The target was NADH dehydrogenase [ubiquinone] 1 beta subcomplex subunit 7 from Hydra vulgaris.

Target sequence: MNPPSFLPDEPPRKMVLSQKEMMDAEIPLKFRDYCAHLYIPLRKCRIETKMMPWACKHEKHEWEECEVADYYRRMRDKHRENLKKQAENKAGQV

Starting minibinder: ESREEEMARLMEESGKLFEKVGISENAEEFQDAISDVFDDFFKKNRGVSLSDPRVQRAKRRIVDIAKSYGMDSPEMIKLQLKMFEFMVQQ

Computed backbone of the complex, before any changes:
């Protein structure tokens, strides 16, 4: 799959939870990201349902959807940086 | 034993086992991977017998996941497989 040759700017994202909020909720460091606010209800549901593998589908879906969106946003941001560097290199050529 | 009683027993067993091992990020990742196997299997398959090769492949996948997360005590593996078989028989 070929990446696009043009990718519009996107607005800056804001973390929903502060570092203090994530620390107070004892969120694992791995999950202290843009989706942490969705992790809290997922963990609560898992504890309440005794870790049954068929439970918590809504909470899991909400959290996973956010994580996927975060992943693809990071990929688009990386691609924008690459296009910017390519444009700067071309502008510097004689 | 009724299906409701079996479900309650599985929940009790699961709660005790996860309390013993702890609800760490590793345990949650393990559970996420297991739930994906359940979701994928039951989206695609209905009314299959326990002897069906698709059931056996899913069981092998469950064991492989347990090993990869270090969640592979005999009790944990038995529990996950019992829960899977319970759902196959629904």
């Amino acid at each position: 799959m070929n990446p696009p040759s043009f990718l519009p700017d996107e607005p800056p994202r804001k973390m929903v939870l502060s570092q203090k909020e994530m620390m107070d909720a004892e969120i694992p460091l791995k999950f202290r990201d843009y989706c942490a606010h969705l992790y809290i209800p997922l963990r609560k549901c898992r504890i309440e349902t005794k870790m049954m593998p068929w439970a918590c589908k809504h909470e899991k879906h909400e959290w996973e959807e956010c994580e996927v969106a975060d992943y693809y946003r990071r990929m688009r941001d990386k691609h924008r940086e690459n296009l910017k560097k390519q444009a700067e290199n071309k502008a510097g050529q004689v | 034993e009724s299906r409701e009683e079996e479900m309650a027993r599985l929940m009790e067993e699961s709660g005790k086992l996860f309390e013993k091992v702890g609800i760490s990020e590793n345990a949650e990742e393990f559970q996420d991977a297991i739930s994906d196997v359940f979701d994928d299997f039951f989206k695609k398959n209905r009314g299959v017998s326990l002897s069906d090769p698709r059931v056996q492949r899913a069981k092998r996948r469950i064991v492989d996941i347990a090993k990869s997360y270090g969640m592979d005590s005999p009790e944990m593996i038995k529990l996950q497989l019992k829960m899977f078989e319970f759902m196959v028989q629904q």

All structures and outcomes here were computed rather than measured, and real binding may differ.

Applied to the starting binder, I23V was predicted to be neutral for binding. Ile23, in a binder loop, had rested against target Met51, whereas the shorter valine found no lasting partner. That hydrophobic contact therefore seemed dispensable. The starting design remained the reference, the best so far.

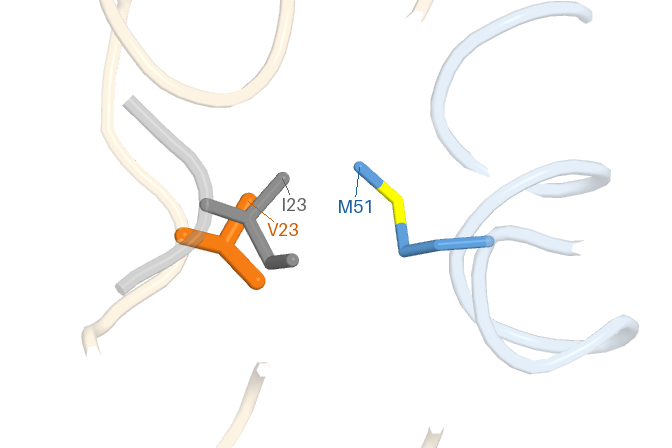
I23V beside target Met51, with the old side chain in gray, the new one in orange and the target in blue. Here and below, any dashes link polar atoms that lie close in one sampled model; the text goes by what most predictions agree on, which may be fewer bonds.

Engineered into the reference, E29D was expected to preserve binding. Glu29, on binder helix 2, formed a salt bridge with target Lys30, and aspartate kept it despite being one methylene shorter. The change was not retained.

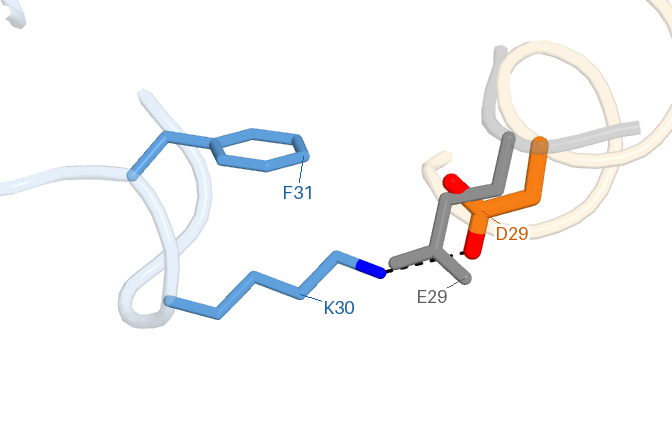
E29D with target Lys30 and Phe31.

According to the prediction, the S35N mutant bound worse than the reference. Ser35 of binder helix 2 only grazed target Pro53 and Lys60, while asparagine lay against both and hydrogen-bonded to the Pro53 backbone. These added contacts did not explain the loss, though partly burying a polar amide may have carried a cost.

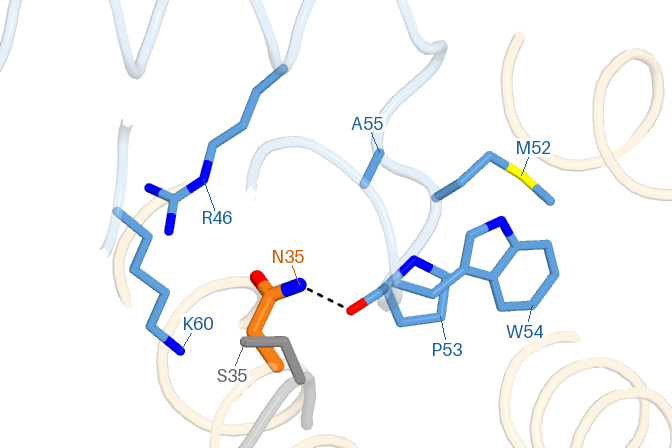
S35N among target Arg46, Pro53, Trp54 and Lys60.

The M7I/Q31H mutant was modelled as engaging the target more strongly than the reference did. On binder helix 1, Ile7 gave up the contact of Met7 with target Trp54. On helix 2, His31 lost the glutamine's hydrogen bond to the target Met51 backbone, but stayed against Met51 and Pro53 and also reached Arg46. Binder Asp32 let go of target Lys60. The flat imidazole may have fitted this spot well, although neither change was tested alone. This mutant became the reference.

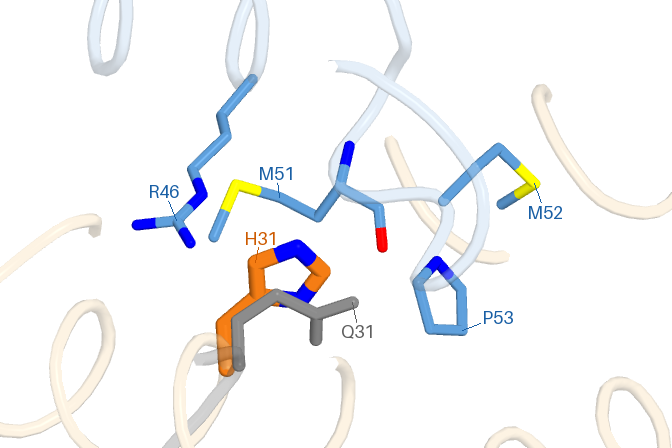
Q31H with target Arg46, Met51, Met52 and Pro53.

Upon A27V/D39Q, the complex was predicted to form as readily as before. Both changes lay on binder helix 2, where position 27 made no consistent contact as either alanine or valine. Gln39 merely brushed target Lys60, with which Asp39 had formed a salt bridge, but binder Asp32 now paired with that lysine and perhaps compensated. Neither change was kept.

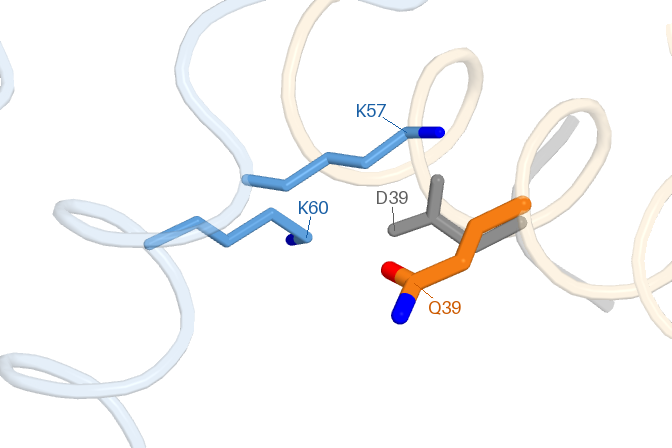
D39Q near target Lys57 and Lys60.

In our computational screen, L10N was predicted to weaken binding. Leu10 of binder helix 1 lightly touched target Met52 and Trp54, and asparagine kept only the faint Met52 contact. Meanwhile, binder His31, Ile34 and Ser35 all stopped packing against target Pro53. The leucine may thus have been a hydrophobic support for the binding face, a role that a polar amide fills poorly.

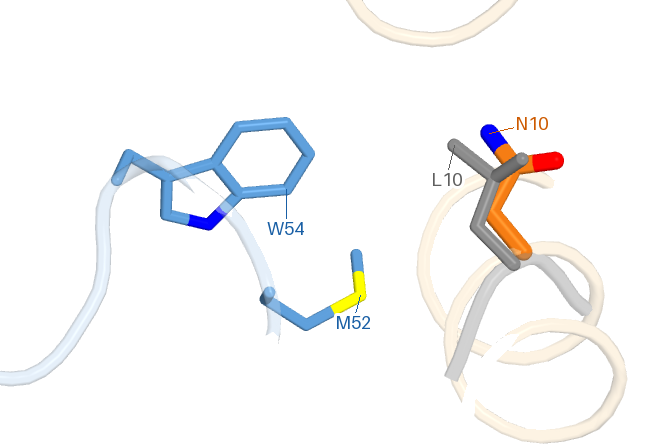
L10N beside target Met52 and Trp54.

Applied to the reference, S35R/F38K was predicted to be highly detrimental to binding. Binder Ser35 had touched target Pro53 and hydrogen-bonded to Lys60, while binder Phe38, a turn further along helix 2, had covered target Pro53 and Trp54. The mutant could not be placed reliably on the target, so its contacts were unknown. Putting long cationic side chains against a hydrophobic patch bordered by lysines was a plausible cause.

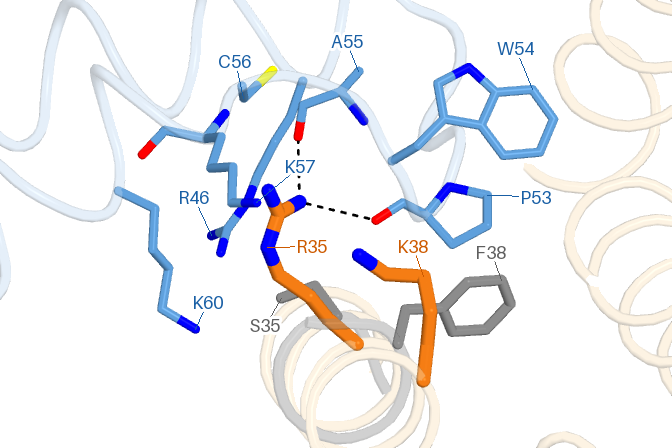
S35R/F38K with target Arg46, Pro53, Trp54, Lys57 and Lys60.

Built into the reference, H31M/S35R loosened the predicted binding. Binder Met31 held on to target Met51 and Pro53 but lacked the histidine's contact with Arg46. Binder Arg35 stayed against target Pro53 and hydrogen-bonded to its backbone instead of to Lys60. Salt bridges were both gained and lost elsewhere, and binder Ile34 came away from target Pro53. Either the missing ring or the bulky new charge could have been responsible.

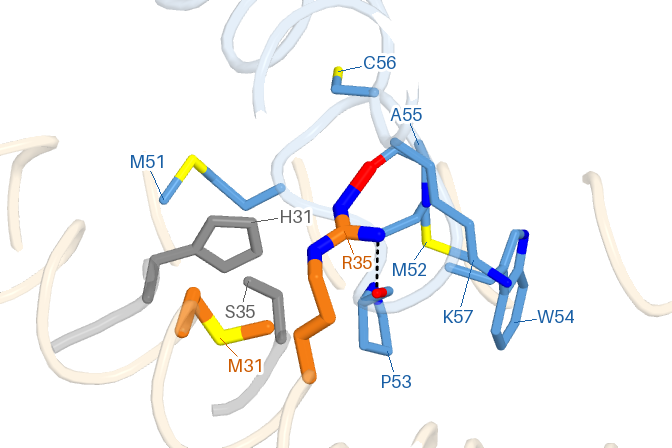
H31M/S35R along the target stretch from Met51 to Lys57.

According to the prediction, the S35V mutant bound better than the reference. Valine could not make the serine's hydrogen bond to target Lys60, but it nestled against both that lysine and Pro53. Binder Asp32 also gained packing against target Arg46 and a salt bridge with Lys60, although binder Phe38 lost touch with target Trp54. A compact nonpolar group probably suited the proline ring and the lysine's aliphatic stem better than serine or asparagine had. S35V was carried forward.

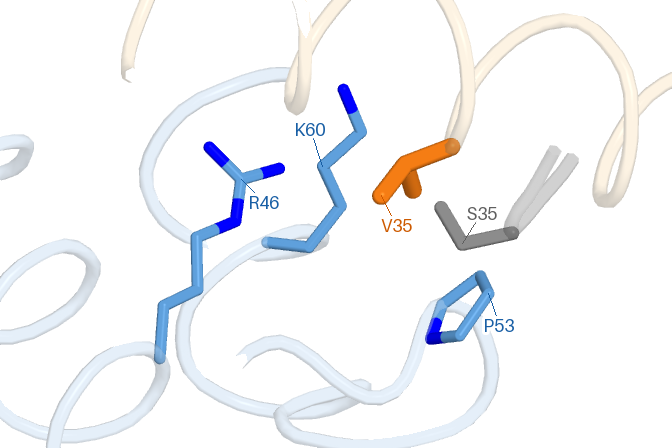
S35V with target Arg46, Pro53 and Lys60.

The F18R/E29W mutant was computed to engage the target less strongly than the new reference did. Arg18 on binder helix 1 still met target Met51, and binder Trp29 still lay on target Lys30 and Phe31. The partners were the same, but the chemistry may have matched less well, with a charge now facing the methionine and no acid at binder position 29 to complement the lysine.

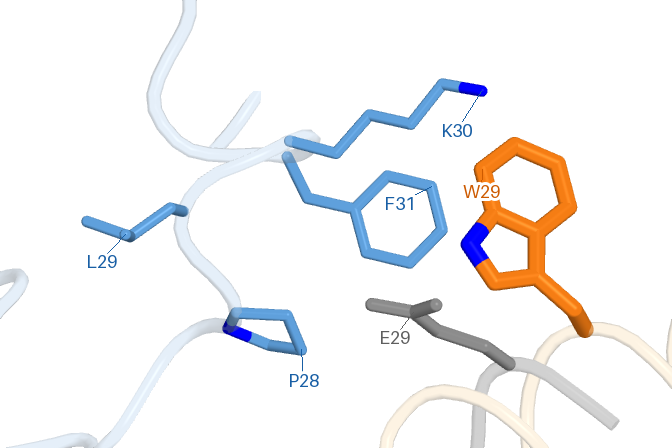
E29W beside target Pro28, Leu29, Lys30 and Phe31.

Upon V35A/F38Y, the complex was expected to form less readily. Binder Ala35 scarcely reached target Pro53 and lost the valine's contact with Lys60. Binder Tyr38 kept the phenylalanine's contact with target Pro53 and added Trp54. The result fitted a need for some nonpolar bulk at position 35, though a penalty from the tyrosine hydroxyl could not be excluded.

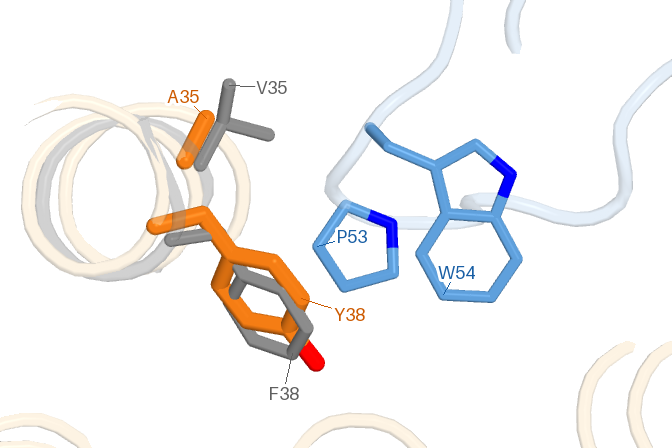
V35A/F38Y with target Pro53 and Trp54, the old binder superimposed on the new pose.

In our screen, L10R was predicted to weaken binding severely. Binder Leu10 had only skimmed target Met52 and Trp54, yet with arginine there the complex had no trustworthy arrangement. Together with L10N, this suggested that the position needed to be hydrophobic, perhaps to keep the binder's own helices packed.

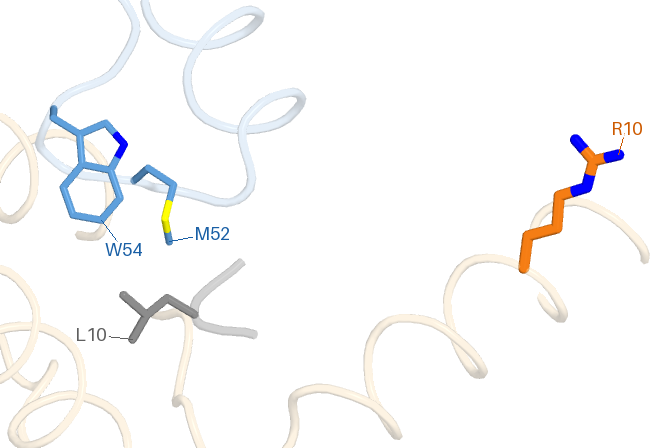
L10R near target Met52 and Trp54, the mutant superimposed on the earlier design's pose.

Applied to the reference, E25D/D39E was predicted to be neutral. On binder helix 2, Asp25 stayed against target Pro28 but dropped the glutamate's hydrogen bond to the Leu29 backbone. Binder Glu39 exchanged the aspartate's salt bridge with target Lys57 for packing against Lys60, close to the like charge of target Glu64. Neither lost interaction appeared essential, and the reference stood.

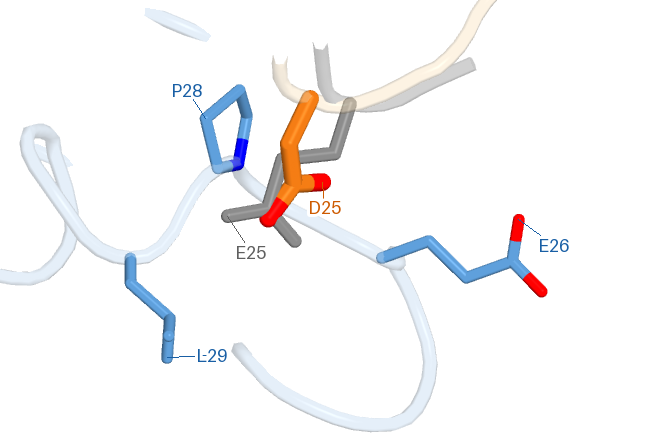
E25D with target Glu26, Pro28 and Leu29.

Engineered into the reference, I23V/D39S tightened the predicted binding. Binder Ile23 had been touching target Ile47 and binder Asp39 had paired with target Lys57, whereas neither replacement made a persistent contact. Binder His31 did regain target Pro53, but the contacts offered little other explanation. The earlier neutrality of I23V hinted at a role for Ser39, although that test used a different background. Both changes passed into the reference.

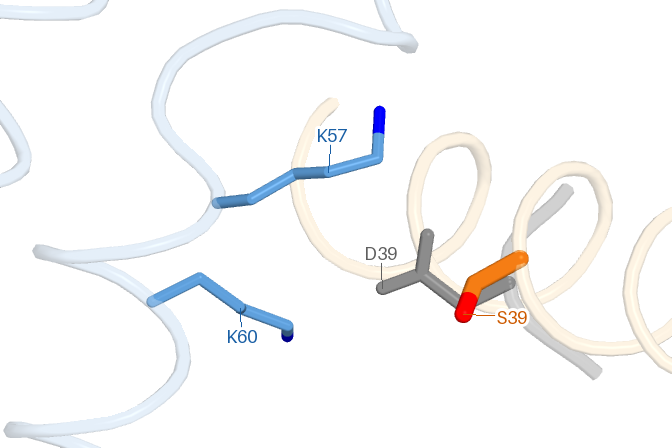
D39S near target Lys57 and Lys60.

According to the prediction, the E29R mutant bound worse than this reference. Like the glutamate, binder Arg29 lay against target Lys30 and Phe31, but it brought a positive charge next to the lysine. Repulsion was the likely cause, consistent with the earlier tolerance of aspartate here.

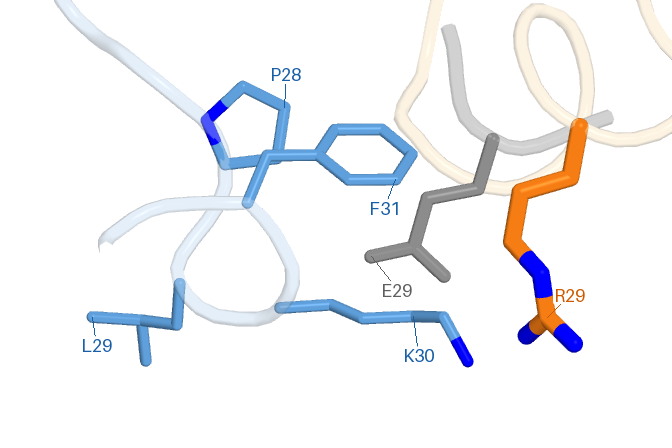
E29R with target Pro28, Leu29, Lys30 and Phe31.

The V35F/F86L mutant was modelled as engaging the target far less strongly than the reference did. Binder Phe35 left target Pro53 and lay against Trp54, Lys57 and Lys60, and binder His31 also lost the proline despite gaining hydrogen bonds nearby. On binder helix 4, Leu86 lacked the contact that Phe86 had made with target Trp54. The ring may have been too large for the valine's niche, but the lost aromatic packing at position 86 could also have contributed.

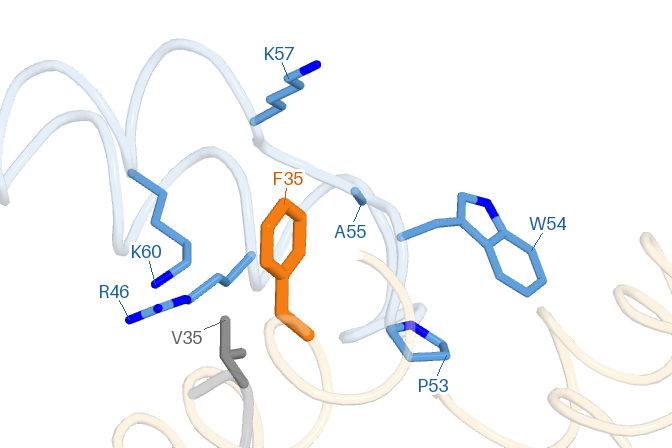
V35F among target Pro53, Trp54, Lys57 and Lys60.

Upon F18L/E29P, the complex was predicted to form much less readily. Binder Leu18 kept target Met51 and added Lys50, while binder Pro29 hardly met target Lys30 and lost Phe31. Nearby, binder Glu25 came off target Pro28, and the salt bridge from binder Glu28 to target Arg43 broke. Proline lacks a backbone amide hydrogen and may have distorted this part of helix 2, though its effect was not separated from that of F18L.

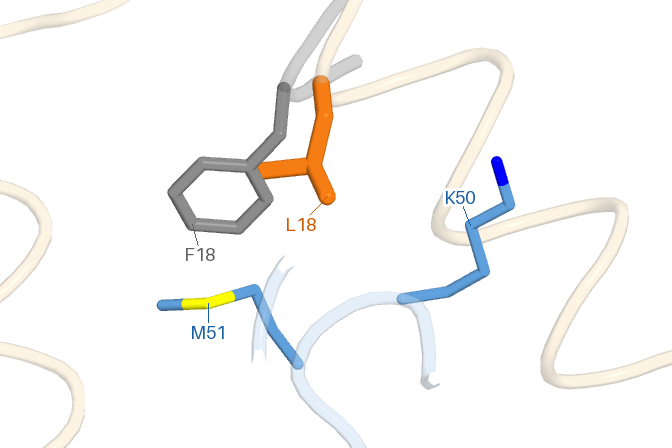
F18L beside target Lys50 and Met51.

In our computational screen, S14A/M83Y was predicted to weaken binding greatly. Ser14 on binder helix 1 had hydrogen-bonded to the backbone of target Lys50, which an alanine side chain cannot do. Tyr83 on binder helix 4 bonded to that backbone instead and kept the methionine's contacts with target Met52, Pro53 and Trp54, but the binder shifted on the target. The rigid ring may have fitted poorly where methionine could flex, or the serine may have been needed as an anchor.

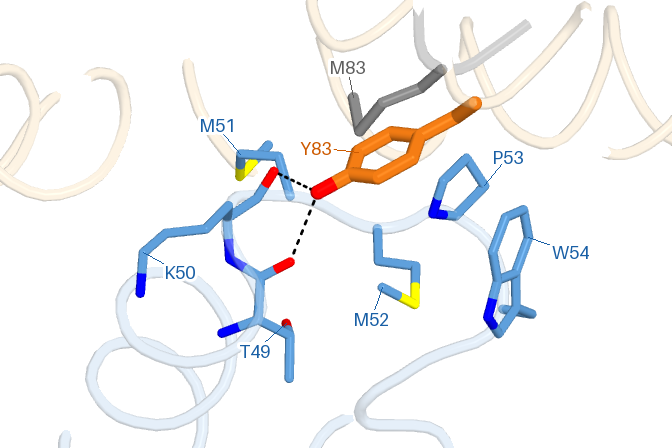
M83Y with target Thr49 through Trp54, the old binder superimposed on the new pose.

Applied to the reference, M11L/M83V was predicted to be strongly detrimental. Leu11 on binder helix 1 kept target Lys50 and Met52 but no longer reached Thr49. Binder Val83 retained only target Pro53, losing Met52 and Trp54. The shorter, branched side chains probably left this target loop poorly covered, and new contacts from binder Val23 did not make up the difference.

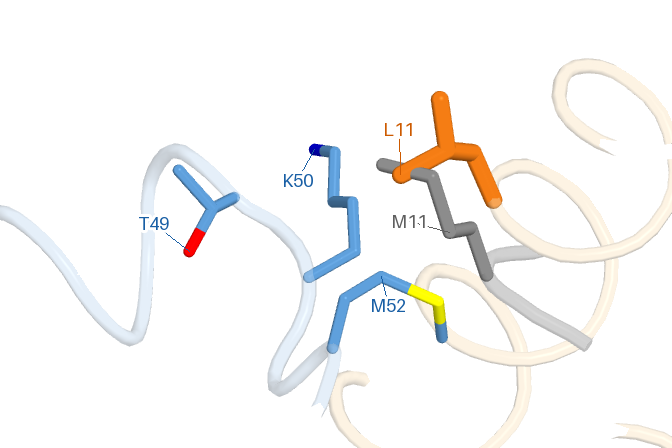
M11L with target Thr49, Lys50 and Met52.

The best design overall was M7I/I23V/Q31H/S35V/D39S. It was predicted to bind far better than the starting binder, and its interface was modelled with confidence.

Final sequence: ESREEEIARLMEESGKLFEKVGVSENAEEFHDAIVDVFSDFFKKNRGVSLSDPRVQRAKRRIVDIAKSYGMDSPEMIKLQLKMFEFMVQQ

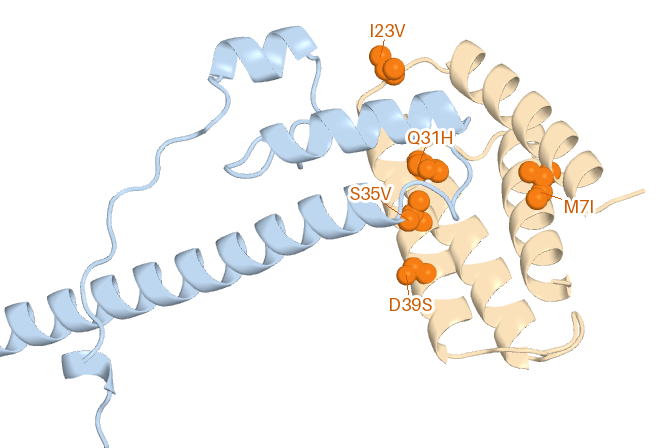
The whole final complex, with the target in pale blue, the binder in pale orange and the side chains that differ from the start as orange spheres.

The predictions favored a binder that enclosed the target loop from Lys50 to Trp54 in nonpolar side chains: flexible Met11, Met83 and Met87, and aromatic Phe18, Phe38 and Phe86. Binder Ser14 added a hydrogen bond to that loop's backbone, and the ring of binder His31 spanned target Arg46, Met51 and Pro53. Most of these positions were changed only in pairs, and Met87 never, so their individual weights remained uncertain. The clearest preferences in the binder were for a small, branched hydrophobic residue at position 35, between target Pro53 and Lys60, and for keeping the nonpolar Leu10.

Around that core, the predictions favored acidic binder residues facing the target's basic ones, with Glu28 at target Arg43, Glu29 or Asp29 at target Lys30, Asp32 at target Arg46 and Lys60, and Asp36 at target Lys60. Binder positions 7, 23 and 39 needed no direct contact. The changes to avoid were polar or charged residues at binder position 10, a positive charge at 29 and asparagine at 35. On the weaker evidence of paired changes, the predictions also disfavored bulky residues at 35, lysine at 38, proline at 29 and replacing the methionines at 11 and 83.